Sequence variants of a minibinder against a Levybacteria transketolase

The target was transketolase from Candidatus Levybacteria, and the sequence used may represent one domain of the enzyme. The site was a largely helical surface on which hydrophobic side chains were interspersed with polar and charged ones. The binder was a 63-residue protein of three helices. All structures and binding outcomes described here were computed, and none was measured.

Target sequence: MIKNNLPLSLELKAAETREEILEMIVSARGTHIASAFSIVDLVVYLYNHVLRINPKKPNDPKRDKFVLSKGHGCAALYVVLANLGFFPKSELGKYCTREGILGGHPDSTRIPGVETSTGSLGHGFPVAVGFALASKINKSNSKVYCIVGDGECNEGSVWEAAQVAPHHKLDNLTVIVDDNKLMISGFAKDILNPLSLADKFRIFGWNVIEINGHNFKEIITAFNAKTKNSKPTAIIANTIKGKGVSFMENEKEWYSRLPNEEELKLALDELDTKIKKLKGRLKI

Starting binder sequence: MNLSLIEVIIYMVAITDALKSGTLKDPEFIKRLLERIERMLPTGDKTLIENYEKLKEAVKESQ

Predicted structure:
């Protein structure tokens, strides 16, 4: 008898989520498939097992809070929120239309379950620090989580916020860096040298955990790590831009381009094959 | 009050969210923060403007 295997069930949910993201973005002729795919495993785990939330009370002031500071990864967030019941799944079919609530970046005024609007690189993380500070002021048990991009970590605003958080001893704040390293390789690397993000956060006074951002055992361990030193935590998640579809992974061509009909069929077939294999492994 | 734009955003969000639970009672700090924000509004920063409107509503409702 096969026992409950949380990492394997999370892999299945992540593959299903990637399939929904792909269908939603292509149907809308949208963008940012690769950026959404890099964070799916993190967002799936976070929303299904970490955040203390109630879809029927999306504005509960006591809820745990999440900020997607890299707002162009929003398709992953939208699919996860819809699957949890924050809004009807039919809204996924209205993505980027005037009739729907889902746009090209998260909008807290329209979308149940989005705590703050994000779009400008480096401005979501300061908002997350503010939420964590409010929780401390109120002596609340609410936790705050924020995903930032590695390219976003070139913004001075990120490091200003990273300096403020340890000053206020925000041990209720976790930042997750989606570190896919490919946005600045080659020519951009010659202009701006990306130092170790782990060393930067460590020097700024954060607890630092480095993981494979697609390995659910490592994800689970990192989010369940406990410290008693009053420091905020940075999880450096090493990810693959385009993760989940072999021909999209780490390919610059695919960072902004949409698949044609043949490429879409190949991508969906690959995801379907993975889903069927995972379902087989989970059944007794 | 001599805060950078990023520090203003952090404290503005913190105060707004804290006021939703009704526990913050420092009207002088809130007044000085509002004055600082209002001098920064001409920059046109969208995060600042959006959260300024939220702060004003939270202050009004806390009275």
């Amino acid at each position: 008898m096969i026992k409950n295997n949380l990492p394997l069930s999370l892999e299945l949910k992540a593959a299903e989520t990637r399939e929904e993201i792909l269908e939603m973005i292509v149907s809308a002729r949208g963008t940012h498939i690769a950026s959404a795919f890099s964070i799916v495993d993190l967002v799936v785990y976070l929303y299904n097992h970490v955040l203390r939330i109630n879809p029927k009370k999306p504005n509960d002031p006591k809820r745990d809070k999440f900020v997607l500071s890299k707002g162009h990864g929003c398709a992953a967030l939208y699919v996860v929120l819809a699957n949890l019941g924050f809004f009807p799944k039919s809204e996924l079919g209205k993505y980027c239309t005037r009739e729907g609530i889902l746009g090209g970046h998260p909008d807290s005024t329209r979308i149940p379950g989005v705590e703050t609007s994000t779009g400008s690189l480096g401005h979501g993380f300061p908002v997350a620090v503010g939420f964590a500070l409010a929780s401390k002021i109120n002596k609340s048990n609410s936790k705050v989580y924020c995903i930032v991009g590695d390219g976003e970590c070139n913004e001075g605003s990120v490091w200003e916020a990273a300096q403020v958080a340890p000053h206020h001893k925000l041990d209720n704040l976790t930042v997750i860096v989606d570190d896919n390293k490919l946005m600045i390789s080659g020519f951009a690397k010659d202009i701006l040298n990306p130092l170790s993000l782990a060393d930067k956060f460590r020097i700024f006074g954060w607890n630092v955990i480095e993981i494979n951002g697609h390995n659910f055992k490592e994800i689970i361990t990192a989010f369940n790590a406990k410290t008693k030193n009053s420091k905020p935590t940075a999880i450096i998640a090493n990810t693959i831009k385009g993760k989940g579809v072999s021909f999209m992974e780490n390919e610059k061509e695919w960072y902004s381009r949409l698949p044609n009909e043949e490429e879409l069929k190949l991508a969906l077939d690959e995801l379907d094959t993975k889903i069927k294999k995972l379902k087989g492994r989970l059944k007794i | 009050m001599n805060l950078s734009l990023i520090e203003v955003i952090i404290y503005m969000v913190a105060i707004t969210d804290a006021l939703k639970s009704g526990t913050l009672k420092d009207p002088e700090f809130i007044k000085r923060l509002l004055e600082r924000i209002e001098r920064m509004l001409p920059t046109g920063d969208k995060t600042l403007i959006e959260n300024y409107e939220k702060l004003k509503e939270a202050v009004k409702e806390s009275q």

In the starting model, binder helix 1 supplied most of the interface, running from target E160 past G130 to A134 and K65. Each variant was made from the best design so far, termed the reference, and compared with it.

The first variant carried E7Y, replacing a helix 1 glutamate that lay near the like charge of target E160. Introducing it left the predicted affinity about unchanged, and the starting design remained the reference. Y7 rested against target E160 and V164 and hydrogen-bonded to Q163. Other binder residues gained contacts with target H123 and S117, while binder D17 lost its packing against target F131. Removing the repulsion and adding these contacts apparently brought no net benefit.

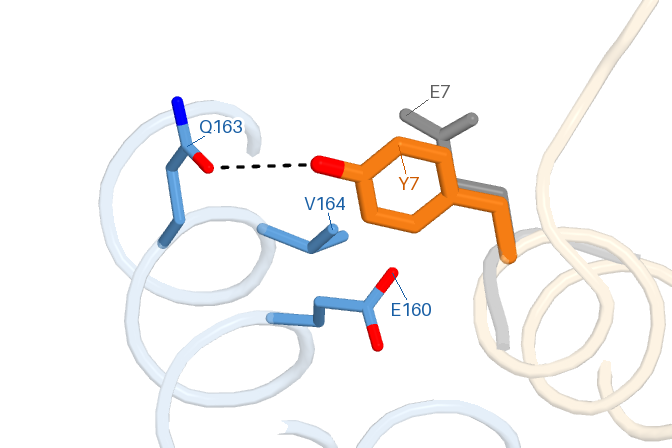
E7Y near target E160, Q163 and V164, with the old side chain in gray, the new one in orange and target residues in blue. Throughout, dashed lines are the polar contacts of just the one model drawn; only those that persist from model to model count as bonds in the text.

The next variant combined I9M and D17S in helix 1. I9 had only grazed target P126 and V127, whereas D17 formed a salt bridge with target K65 and lay against F131 and A134. With both mutations in place, the binder was predicted to bind more loosely, and neither was kept. M9 packed against target P126, but S17 merely brushed target A134 and N138, and binder T47 lost its hydrogen bond to target H123. The short, neutral serine probably gave up more than the methionine added, although the two were not tested separately.

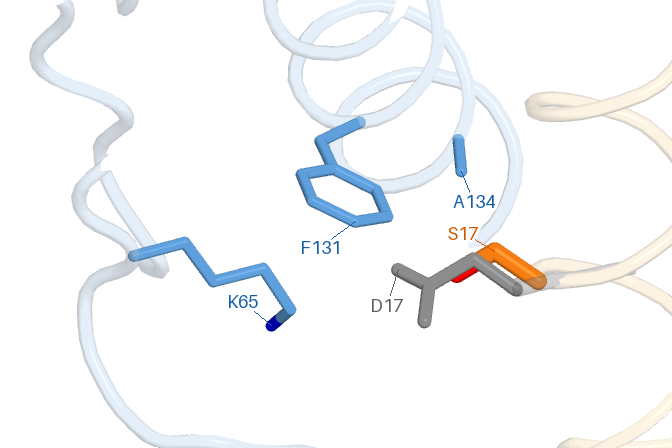
D17S with target K65, F131 and A134.

I6V and I10H altered two helix 1 isoleucines. I6 had contacted target P126, S157 and E160, and I10 sat among target P126, V129, A161 and V164. The predicted interface was far poorer than that of the reference, and the pair was dropped. The binder could not be placed reliably, so no new contacts were assigned. A polar histidine plausibly suited the hydrophobic surroundings of position 10 badly.

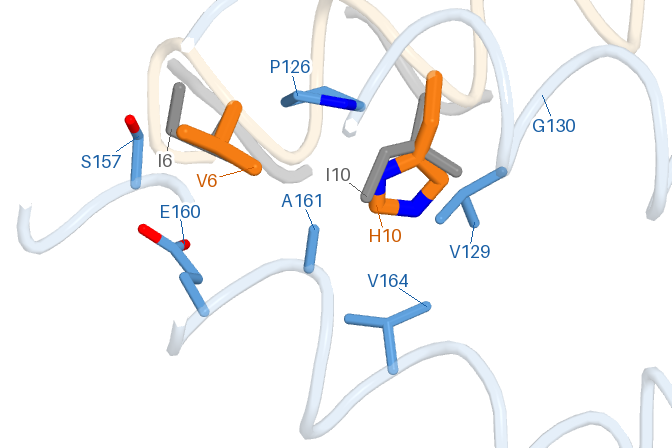
I6V and I10H with target P126, V129, S157, E160, A161 and V164.

D45Y and K54A changed a loop aspartate that lightly touched target H123 and a helix 3 lysine at the fringe of target S108. Modelled binding strength seemed far lower than for the reference, which was retained. No dependable binding position emerged, and the slight original contacts did not explain so large a loss.

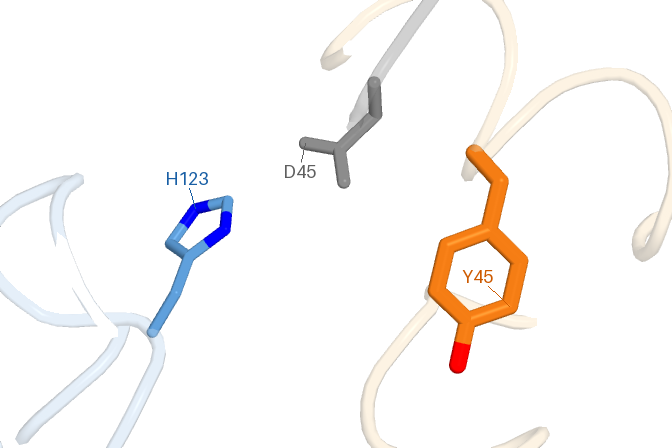
D45Y near target H123, with the variant superimposed on the reference pose.

A18S was paired with D45L. A18, in helix 1, had made glancing contact with target A134, I137 and N138, as D45 had with target H123. What followed was a severe impairment of predicted binding, and the variant was discarded. Its position on the target was uncertain. Both replacements of D45 put a larger, uncharged side chain in the loop, so the aspartate may have supported the local structure, but each came with a second mutation.

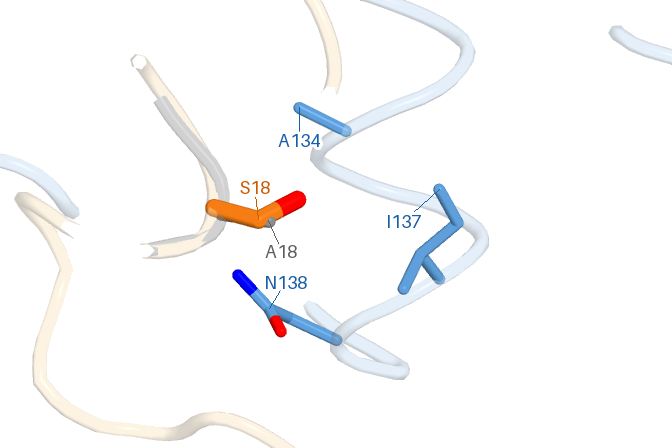
A18S with target A134, I137 and N138.

I6R and A14D placed charges in helix 1, where I6 had met target P126, S157 and E160, and A14 had lain against target G130 and L133. The substitutions greatly reduced predicted affinity and were not kept. The models did not settle on a bound arrangement. Burying a charge is generally costly, and either mutation could have disrupted the close fit of the helix.

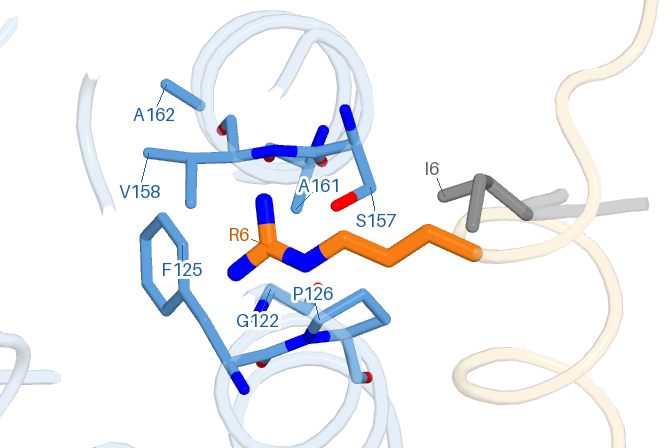
I6R superimposed on the reference pose, with target residues including F125, P126, S157 and A161.

I10W and Y11Q changed adjacent helix 1 residues. I10 had occupied the patch formed by target P126, V129, A161 and V164, while Y11 lay against target L133 and H168 and hydrogen-bonded to the latter. Introducing the pair sharply lowered the computed affinity, so the reference stood. W10 reached target V129, L133 and V164 but no longer packed against P126 or A161, and Q11 made no persistent contact. New contacts from binder E50 and K54 to target S117 and S108 did not compensate. Tryptophan may have been too bulky for the patch, and losing the tyrosine ring could also have contributed.

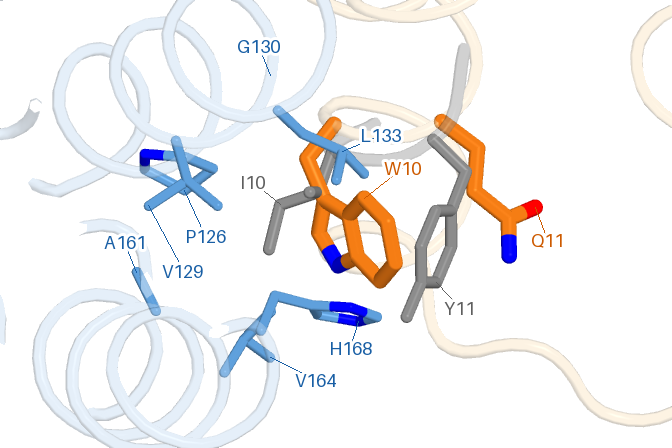
I10W and Y11Q with target P126, V129, L133, A161, V164 and H168.

I6R was then combined with A18W, replacing the isoleucine beside target P126, S157 and E160 and the alanine at the edge of target A134, I137 and N138. Once these changes were made, the binder was expected to bind far more loosely, and both were set aside. No reliable placement was obtained. Both variants containing R6 thus fared badly, consistent with a preference for a compact, nonpolar residue there, although crowding by W18 could not be excluded.

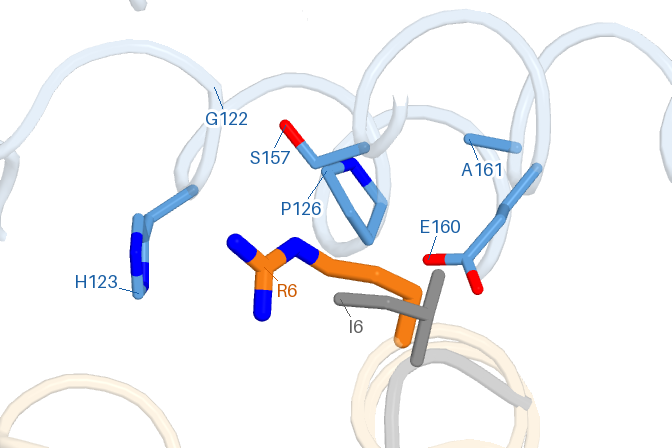
I6R with target G122, H123, P126, S157, E160 and A161.

K25P replaced a lysine in the loop between binder helices 1 and 2 that had no persistent target contact. The predicted interface was better than that of the reference, and this variant became the new reference. P25 likewise made no lasting contact, and binder D17 ceased to pack against target F131, so the contacts did not account for the gain. Proline restricts backbone motion and may have steadied the loop.

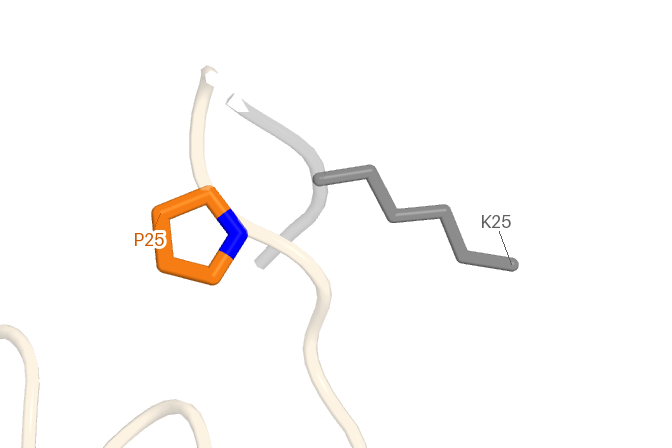
K25P in the binder loop, with no target residue close enough to be drawn.

E7R and D17E were made in helix 1 on this background, in which E7 only skimmed target V164, and D17 paired with target K65 and lay against A134. Predicted binding strength seemed higher than for the reference, and both mutations were carried forward. R7 formed a salt bridge with target E160 and packed against it and V164. E17 kept the bridge to target K65 and reached both F131 and A134. Binder A18 and P25 gained contacts around target A134, I137 and N138, while binder T23 and T47 lost hydrogen bonds. Charge complementarity at position 7 and longer reach at position 17 were both plausible causes, which this variant could not separate.

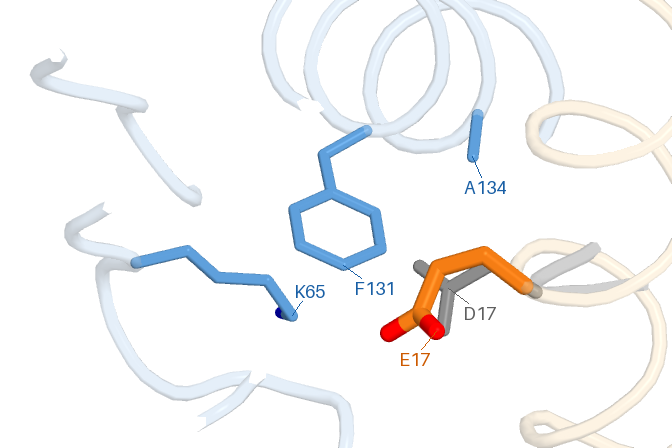
D17E with target K65, F131 and A134.

F29I changed a helix 2 phenylalanine that rested on target L133 and I137. The result was essentially no net effect on predicted binding, and F29 was retained. I29 contacted only target I137. Binder P25 and I30 lost their packing against that residue, while binder R7 gained a hydrogen bond to target Q163. The aromatic ring therefore appeared dispensable.

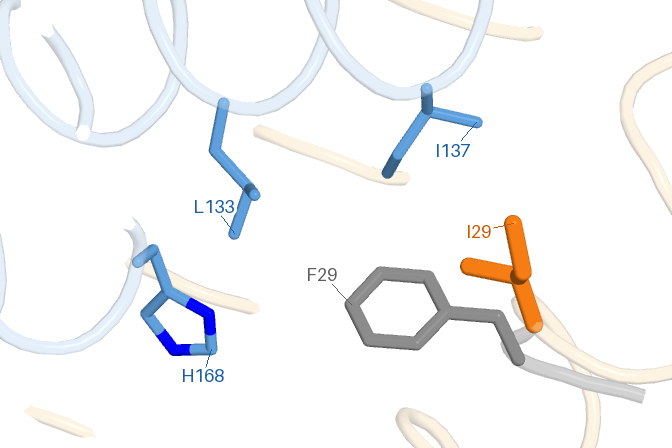
F29I with target L133, I137 and H168.

S62A removed a hydroxyl near the end of helix 3, where the serine had no regular contact with the target. The substitution was about neutral for predicted affinity and was not kept. A62 also made no steady contact, as expected for a position outside the interface.

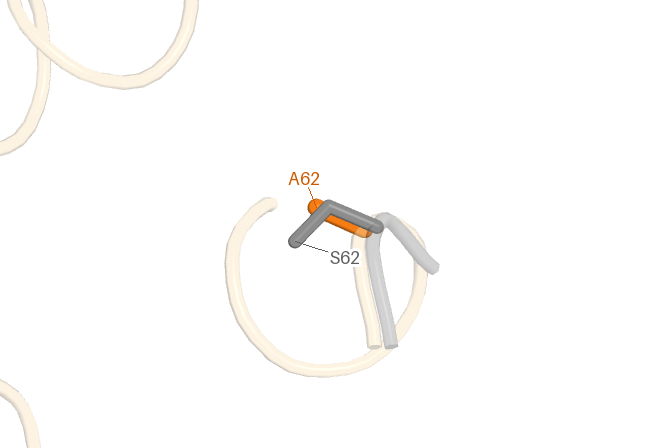
S62A in the binder, with no target residue near enough to be shown.

A18I and S21A altered the end of helix 1. In the reference, A18 packed against target A134 and I137, and both its backbone and binder S21 hydrogen-bonded to target N138. Introducing the mutations lowered the predicted affinity, and the reference was unchanged. I18 still contacted target A134 and I137, but both hydrogen bonds disappeared, leaving A21 scarcely touching N138. Binder E17 also lost its salt bridge, and P25 and F29 lost some packing. The missing hydroxyl, displacement by the larger isoleucine, or both probably loosened this end of the helix.

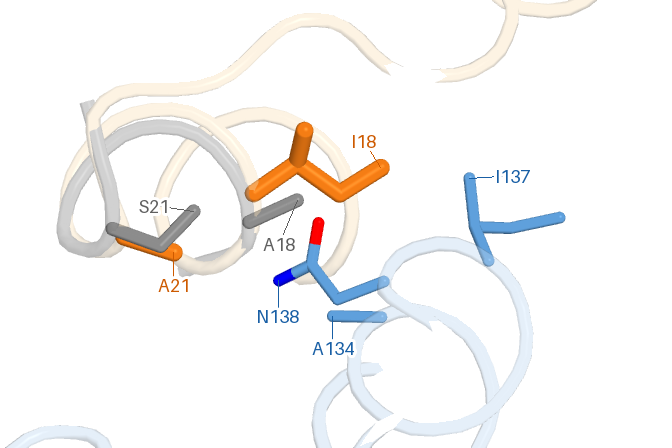
A18I and S21A with target A134, I137 and N138.

I6V was next examined alone, shortening the side chain that met target P126, S157 and E160. With valine in place, the binder was predicted to bind about as before, and I6 was retained. V6 preserved the same contacts. This pointed to I10H as the main liability in the earlier pairing, although the background had since changed.

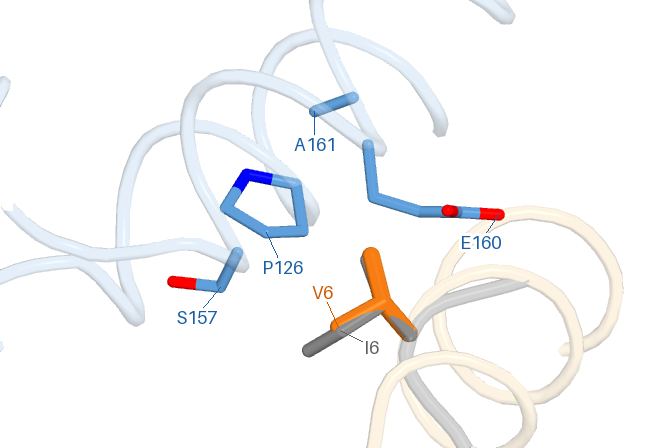
I6V with target P126, S157, E160 and A161.

R7E and I30V reversed the charge that paired with target E160 and shortened a helix 2 side chain lying against target I137. The predicted interface was likely equal to that of the reference, and neither mutation was kept. E7 only grazed target V164, and V30 had no persistent contact. Binder E17 lost its salt bridge and A18 its packing, while binder A14 gained contact with target A134 and binder T23 a hydrogen bond to target N138. Neither salt bridge thus seemed essential. D17E may have mattered more than E7R in the earlier gain, but it was never isolated.

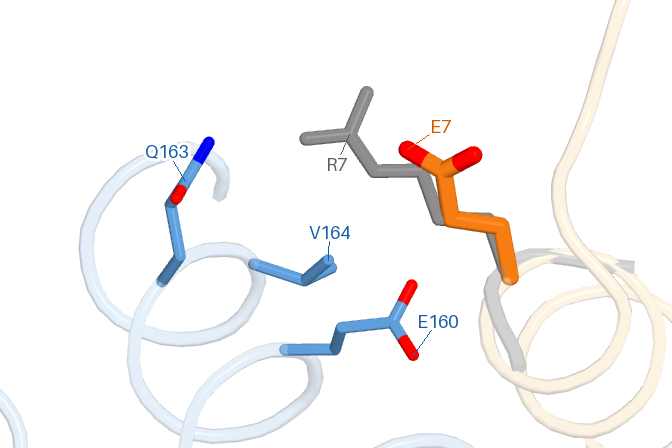
R7E with target E160, Q163 and V164.

The best design overall carried E7R, D17E and K25P, and its predicted binding was far better than that of the starting design, with a confidently modelled interface.

Final binder sequence: MNLSLIRVIIYMVAITEALKSGTLPDPEFIKRLLERIERMLPTGDKTLIENYEKLKEAVKESQ

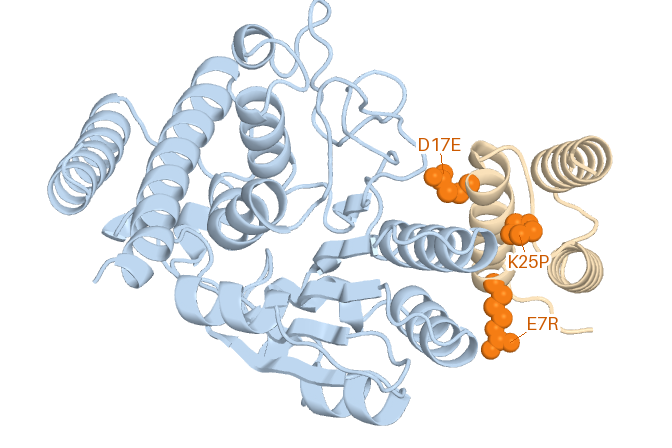
The final complex, with the target in pale blue, the binder in pale orange and the side chains that differ from the start as orange spheres.

Taken together, the predictions favored a binder helix with a closely fitting nonpolar face. This comprised isoleucine or valine at position 6, isoleucine at 10 against target P126, V129, A161 and V164, and the compact V13 and A14 over target G130, flanked by binder Y11 against target L133 and H168. The preferred design also had glutamate at 17 near target K65 and F131, alanine at 18 and serine at 21 beside target N138, and proline at loop position 25. Arginine at 7 complemented target E160, but this position tolerated change, as did 29 and 30. The predictions disfavored variants with charges at 6 and 14, histidine or tryptophan at 10, glutamine at 11, serine at 17, larger residues at 18, or replacement of D45, although each of these warnings came from paired mutations.